An aspartate on a helix of the Escherichia coli tail fiber assembly protein stands out in this site, offering a negative charge beside a stretch of leucines and asparagines. The binder is a 112-residue nanobody, numbered sequentially along its chain rather than by an antibody scheme. All structures and binding changes here come from a computational model, not from measurement.

Target sequence: SDRQRAAELEVARQQRQQRVKQAMASVDLINLKLRAGRSLKPEETAKLNAVLDYIDELNALDISKAPEISWPEAPLALAG

Starting nanobody: EVQLVESGGGLVQAGGSLRLSCVASGINLKTKVLAWYRQPPGNERDWVATIVRSMLYYADSVKGRFTVSRDNAKNTLYLQMNSLEPEDTATYYCWDENNKIWGQGTLVTVSS

Predicted complex (target, then binder):
């Protein structure tokens, strides 16, 4: 039904949002440096790039296939 | 072959507005950590603003007056400068943090 379809899409949107939120949290210190206008170390730039690529992948995902969604794997950088 | 080219600088009276452009070639700006810097005459380059995706960061001296944005279709970074003051006089540079590349700069002169 249209209501069940809408609910499935909303759950998928929330799941994407949560994954994006977790990815952003992993770079909180880098974000603080950017707010202060500070330069990033090469490893910080690499981590930021990996996290941002993952976020781009999440946001480009076709969620119209909900609930059958193949979520991309989080980069190892999130674990640090 | 990777280039950043700034344009849009010029002479403007205090209180006025100006929009700077930074056109990229050889790279895609969509995923980059991009910034504007400015170098006042006889001084060092100072950070102005940074954009990363939808995240925007500003130096305290320009908050509320300047807006950084990006047009991915045109591969162009913008700096909208409003309520300009003589202290904003500088050569403005765009910067790609990922590739460590500067543009050549565009001069902005704000007269009183």
């Amino acid at each position: 039904s249209d209501r069940q379809r809408a609910a499935e899409l909303e759950v998928a949107r929330q799941q994407r949002q949560q994954r994006v939120k977790q990815a952003m949290a992993s770079v909180d210190l880098i974000n603080l440096k950017l707010r202060a206008g500070r330069s990033l170390k090469p490893e910080e730039t690499a981590k930021l790039n990996a996290v941002l690529d993952y976020i781009d992948e999440l946001n480009a995902l076709d969620i119209s296939k909900a609930p059958e969604i193949s979520w991309p794997e989080a980069p190892l950088a999130l674990a640090g | 072959e990777v280039q950043l080219v700034e344009s849009g600088g010029g002479l403007v009276q205090a209180g006025g507005s100006l929009r700077l452009s930074c056109v990229a070639s050889g790279i895609n700006l969509k995923t980059k950590v991009l910034a504007w810097y400015r170098q006042p005459p006889g001084n060092e380059r100072d950070w102005v603003a940074t954009i990363v995706r939808s995240m925007l960061y500003y130096a305290d001296s320009v908050k509320g007056r300047f807006t950084v944005s990006r047009d991915n279709a045109k591969n162009t970074l913008y700096l909208q400068m409003n309520s300009l003051e003589p202290e904003d006089t500088a050569t403005y540079y765009c910067w790609d943090e990922n590739n460590k590349i500067w543009g050549q700069g565009t001069l902005v002169t704000v007269s009183s």

At the outset, binder Arg53 in CDR2 forms a salt bridge with that aspartate, target Asp56. Binder Tyr57 lies against target Asn31, Leu34 and Arg35, while CDR3 reaches target Leu40 and Asn49. Mutations always refer to the binder.

## Variant 1: T31N, V52I, E97D

Together, these mutations greatly strengthen predicted binding over the starting design. In CDR1, Thr31 only grazes the target, whereas the new asparagine rests on target Asn49 and hydrogen-bonds to it through its own backbone. In CDR2, the larger Ile52 reaches target Leu48. In CDR3, Asp97 keeps glutamate's hydrogen bond to the target Leu40 backbone and adds one to target Ser39.

Binder Arg53 loses its hydrogen bond to the target Leu52 backbone. No single mutation can take the credit, and all three carry forward as the current lead.

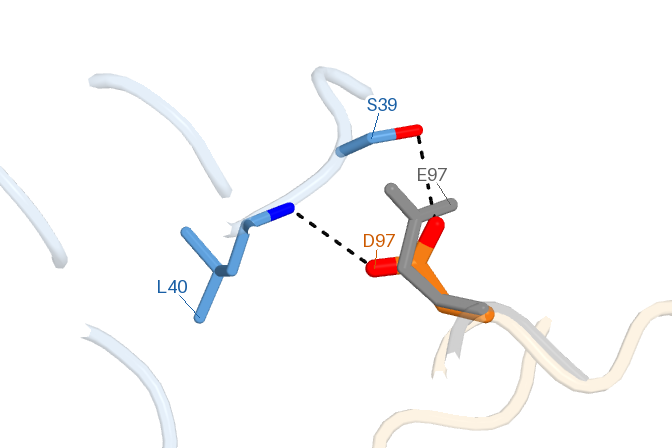
E97D near target Ser39 and Leu40, with the old binder laid onto the new pose; in close-ups the old side chain is gray, the new one orange and target residues blue. These views use one predicted model apiece and draw its polar contacts as dashes; only those that persist from model to model count as bonds in the text.

## Variant 2: N31F, Y57W, N98D

Predicted affinity falls far below the current lead's, and the model cannot place the binder confidently. Phenylalanine replaces the small polar residue against target Asn49, tryptophan replaces the tyrosine that hydrogen-bonds to target Asn31, and aspartate adds charge near target Thr45. Crowding is plausible, but the causes cannot be separated.

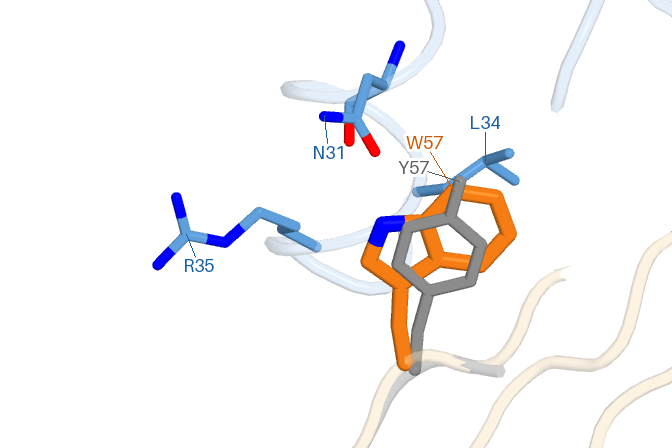
Y57W laid onto the earlier pose, beside target Asn31, Leu34 and Arg35.

## Variant 3: R53Y

Predicted affinity is severely compromised, with no reliable pose. In the current lead, binder Arg53 hydrogen-bonds to target Asn49, lies along target Leu52 and forms salt bridges with target Asp53 and Asp56. Tyrosine can cover a leucine but cannot offset those negative charges, which probably explains the loss.

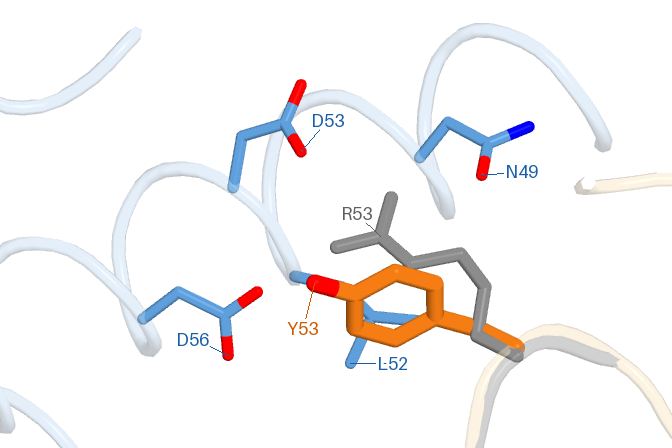
R53Y laid onto the earlier pose, facing target Asn49, Leu52, Asp53 and Asp56.

## Variant 4: N31Y, M55W, Y57I

The modelled effect on binding is a large reduction. Binder Tyr31 preserves the contacts with target Asn49. Trp55 spreads beyond methionine's partner, target Leu52, onto target Met24, Val27, Asn31 and Leu48. However, Ile57 gives up tyrosine's contact and hydrogen bond with target Asn31, and framework Trp47 leaves target Ala36. Touching more surface does not rescue this combination.

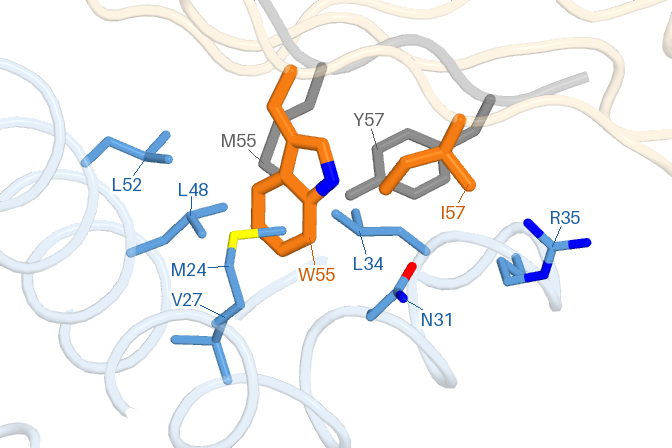
M55W and Y57I among target Met24, Val27, Asn31, Leu34, Arg35, Leu48 and Leu52.

## Variant 5: I52P, M55F, K100N

This set sharply weakens predicted binding and leaves the pose uncertain. Binder Ile52 and Met55 had been touching target Leu48 and Leu52, respectively, while Lys100 in CDR3 only brushed target Ser39 and Leu40. Proline may distort CDR2, and rigid phenylalanine may fit less easily than methionine, but neither is tested alone here.

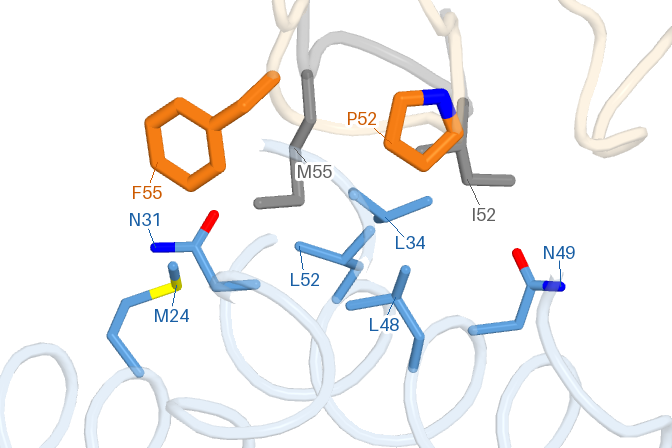
I52P and M55F laid onto the earlier pose, near target Leu34, Leu48 and Leu52.

## Variant 6: Y57I

Computed affinity is greatly diminished against the current lead. Isoleucine still touches target Leu34 and Arg35, but it has neither the reach nor the hydroxyl to engage target Asn31. Binder Trp47 also shifts from target Ala36 to Leu34.

This mutation alone could therefore account for the drop in variant 4. Tyrosine seems to suit the spot because it offers a broad ring and a polar tip together.

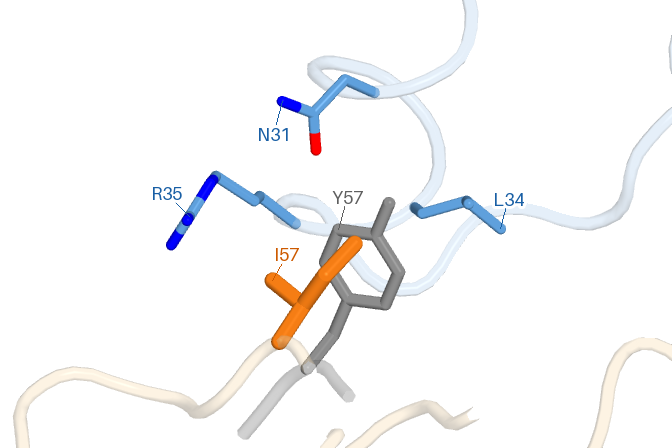
Y57I beside target Asn31, Leu34 and Arg35.

## Variant 7: T50D, M55L, Y57M

Expected affinity is badly compromised, and no dependable pose emerges. Aspartate puts a charge where binder Thr50 skims the hydrophobic target Leu34. Leucine keeps position 55 nonpolar, while methionine removes the ring and hydroxyl that served target Asn31. That last change echoes variant 6, though the blame may be shared.

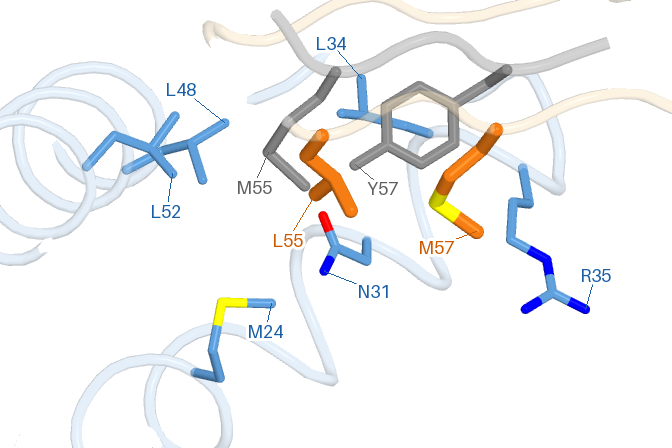
Y57M and M55L with target Asn31, Leu34, Arg35 and Leu52 among the residues nearby.

## Variant 8: T50L

The predicted effect is a large reduction in binding, again without a trustworthy pose. Binder Thr50 makes only faint contact with target Leu34, so leucine might seem a natural partner. Perhaps there is no room for it, or threonine helps support CDR2. The contacts do not settle which.

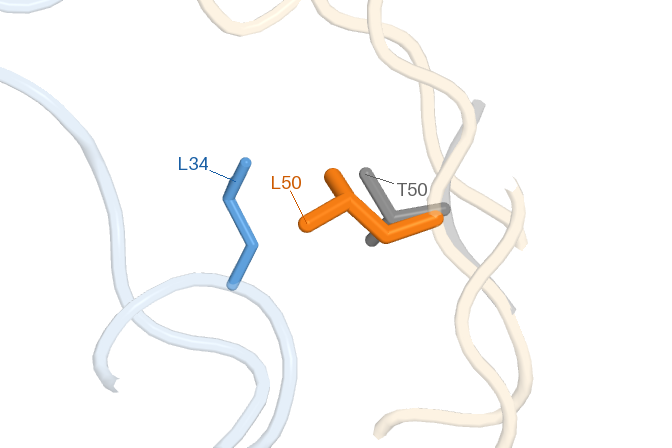
T50L laid onto the earlier pose, next to target Leu34.

## Variant 9: V33I, R53I, D97S

These mutations weaken modelled binding drastically, and the binder's placement is unresolved. Ile33 adds bulk where valine sits loosely by target Leu34, Leu40 and Thr45. Ile53 cannot pair with target Asp53 and Asp56, and Ser97 may be too short to reach both target Ser39 and the Leu40 backbone. Losing arginine is a likely contributor, given variant 3.

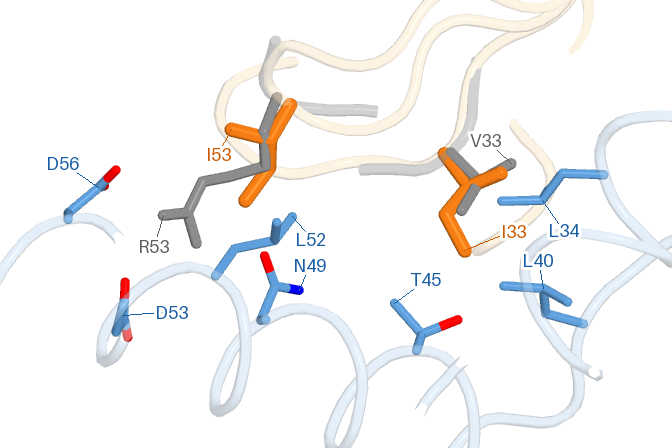
R53I and V33I laid onto the earlier pose, with target Leu34, Leu40, Leu52, Asp53 and Asp56.

## Variant 10: M55L

Predicted affinity improves over the current lead. The old and new side chains both rest on target Leu52, so the contacts alone do not explain it. Leucine is less flexible than methionine and may pay less to settle against that hydrophobic surface.

M55L carries forward. It also now looks an unlikely culprit in variant 7, a reason not to judge a mutation by its companions.

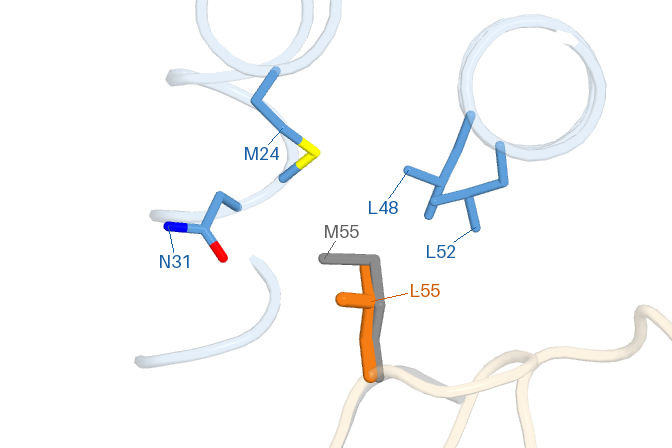
M55L near target Met24, Asn31, Leu48 and Leu52.

## Variant 11: N98V

Computed affinity is essentially unaltered. Asparagine and valine each just brush target Thr45, suggesting that this CDR3 position contributes little in the present pose. The current lead keeps Asn98.

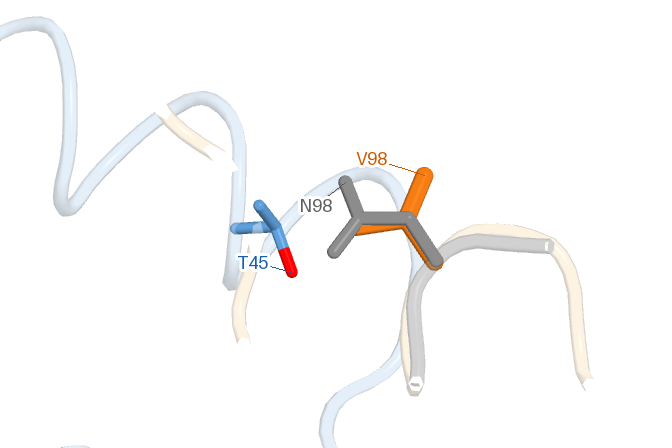
N98V next to target Thr45.

## Variant 12: V33F

The expected effect on binding is a reduction. Phenylalanine makes firm contact with target Leu34 and Leu40, which valine only skims, but binder Asn31 loses its backbone hydrogen bond to target Asn49. The ring may fill the gap at the cost of nudging CDR1 out of place. Val33 stays.

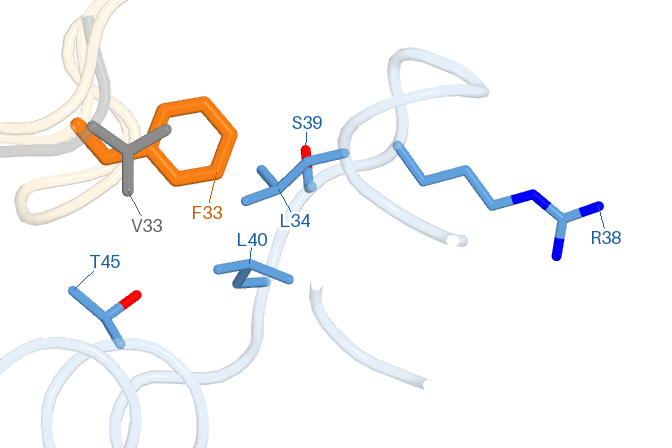
V33F among target Leu34, Arg38, Ser39, Leu40 and Thr45.

## Variant 13: I52L, R53K, K100P

This combination weakens predicted binding by a wide margin. Binder Leu52 keeps isoleucine's contact with target Leu48 and adds target Leu52, and binder Leu55 also reaches target Leu48. Lys53 retains the salt bridge to target Asp53 and a hydrogen bond to target Asn49, but loses target Asp56 and the Asn49 backbone. Pro100 gives up lysine's light touch on the target loop.

Lysine's single amino group probably cannot span as many partners as arginine's broad guanidinium, although proline could also be disturbing CDR3.

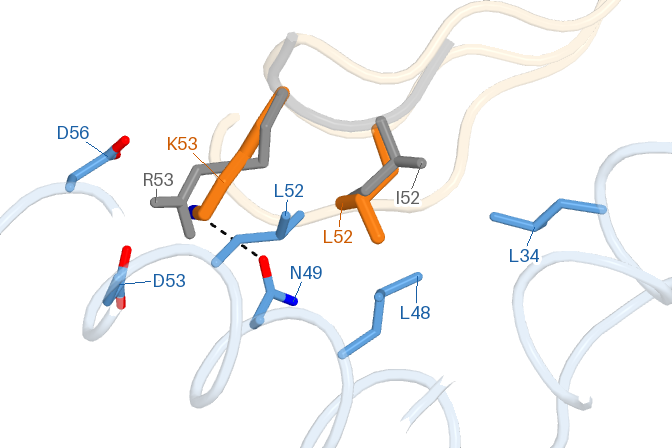
R53K and I52L near target Leu48, Asn49, Leu52, Asp53 and Asp56.

## Variant 14: K32H

Modelled affinity improves on the current lead. Neither lysine nor histidine at this CDR1 position touches the target consistently, but binder Lys100 gains a hydrogen bond to the target Leu40 backbone. The benefit is presumably indirect, perhaps through how CDR1 and CDR3 sit together. K32H carries forward.

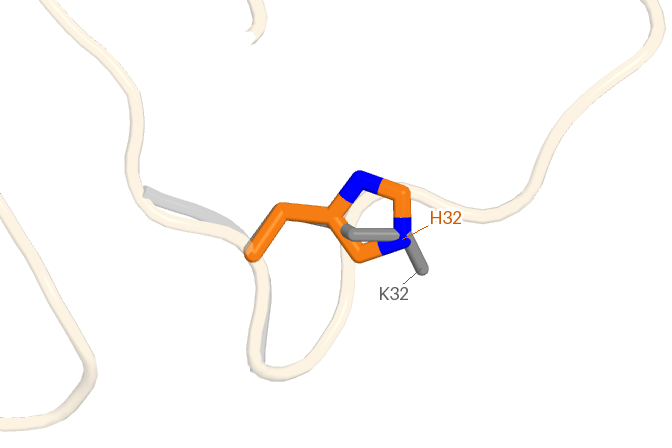
K32H, with no target residue close enough to be drawn.

## Variant 15: I52L

Predicted affinity is about the same as the current lead's. Leucine keeps the contact with target Leu48 and adds target Leu52, while binder Leu55 picks up target Leu48, all without a clear benefit. This points toward R53K, K100P or both as the problem in variant 13. Ile52 stays.

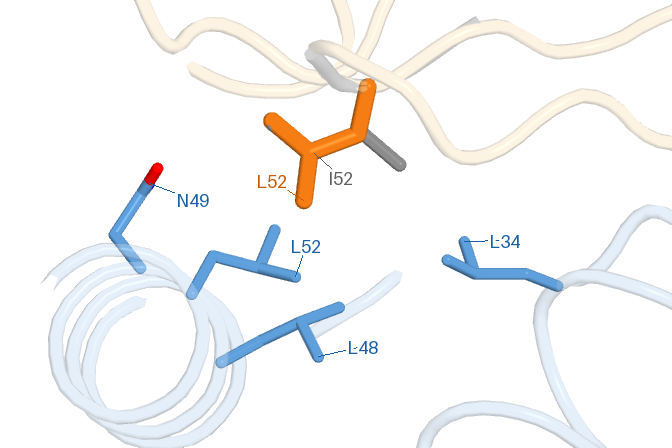
I52L among target Leu34, Leu48, Asn49 and Leu52.

## Variant 16: I52M

The computed effect on binding is neutral. Methionine extends beyond target Leu48 to target Asn49 and Leu52, and binder Leu55 again gains target Leu48. The position appears to accept several medium-sized hydrophobic side chains about equally, so the current lead keeps isoleucine.

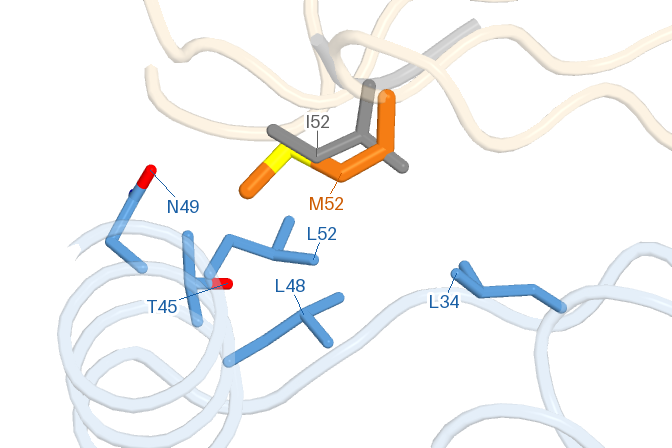
I52M among target Leu34, Thr45, Leu48, Asn49 and Leu52.

## What this target wants from a binder

The best design overall is variant 14, carrying T31N, K32H, V52I, M55L and E97D. Its predicted binding is far better than the starting nanobody's, and its modelled interface is confident.

Final sequence: EVQLVESGGGLVQAGGSLRLSCVASGINLKNHVLAWYRQPPGNERDWVATIIRSLLYYADSVKGRFTVSRDNAKNTLYLQMNSLEPEDTATYYCWDDNNKIWGQGTLVTVSS

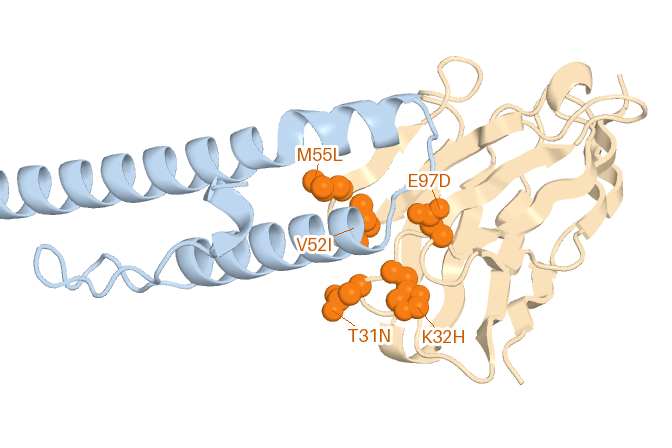
The final complex, with the target pale blue, the binder pale orange and side chains that differ from the start as orange spheres.

The predictions favor an interface centered on CDR2. Binder position 53 wants arginine, to engage target Asn49, Asp53 and Asp56 together. Position 57 wants tyrosine, to cover target Leu34 and Arg35 while hydrogen-bonding to target Asn31. Target Leu48 and Leu52 suit moderate hydrophobic side chains: isoleucine, leucine or methionine at binder position 52, and leucine at 55.

Around that core, the favored design holds target Asn49 with the backbone of binder Asn31, and the target's Ser39 and Leu40 loop with binder Asp97 and Lys100. Framework Trp47 covers target Arg35 through Gly37. Histidine is preferred to lysine at binder position 32, and position 98 accepts asparagine or valine.

The predictions argue against replacing binder Arg53 or Tyr57, or enlarging Thr50 to leucine or Val33 to phenylalanine. Above all, they discourage trading an established hydrogen bond or salt bridge for extra hydrophobic contact.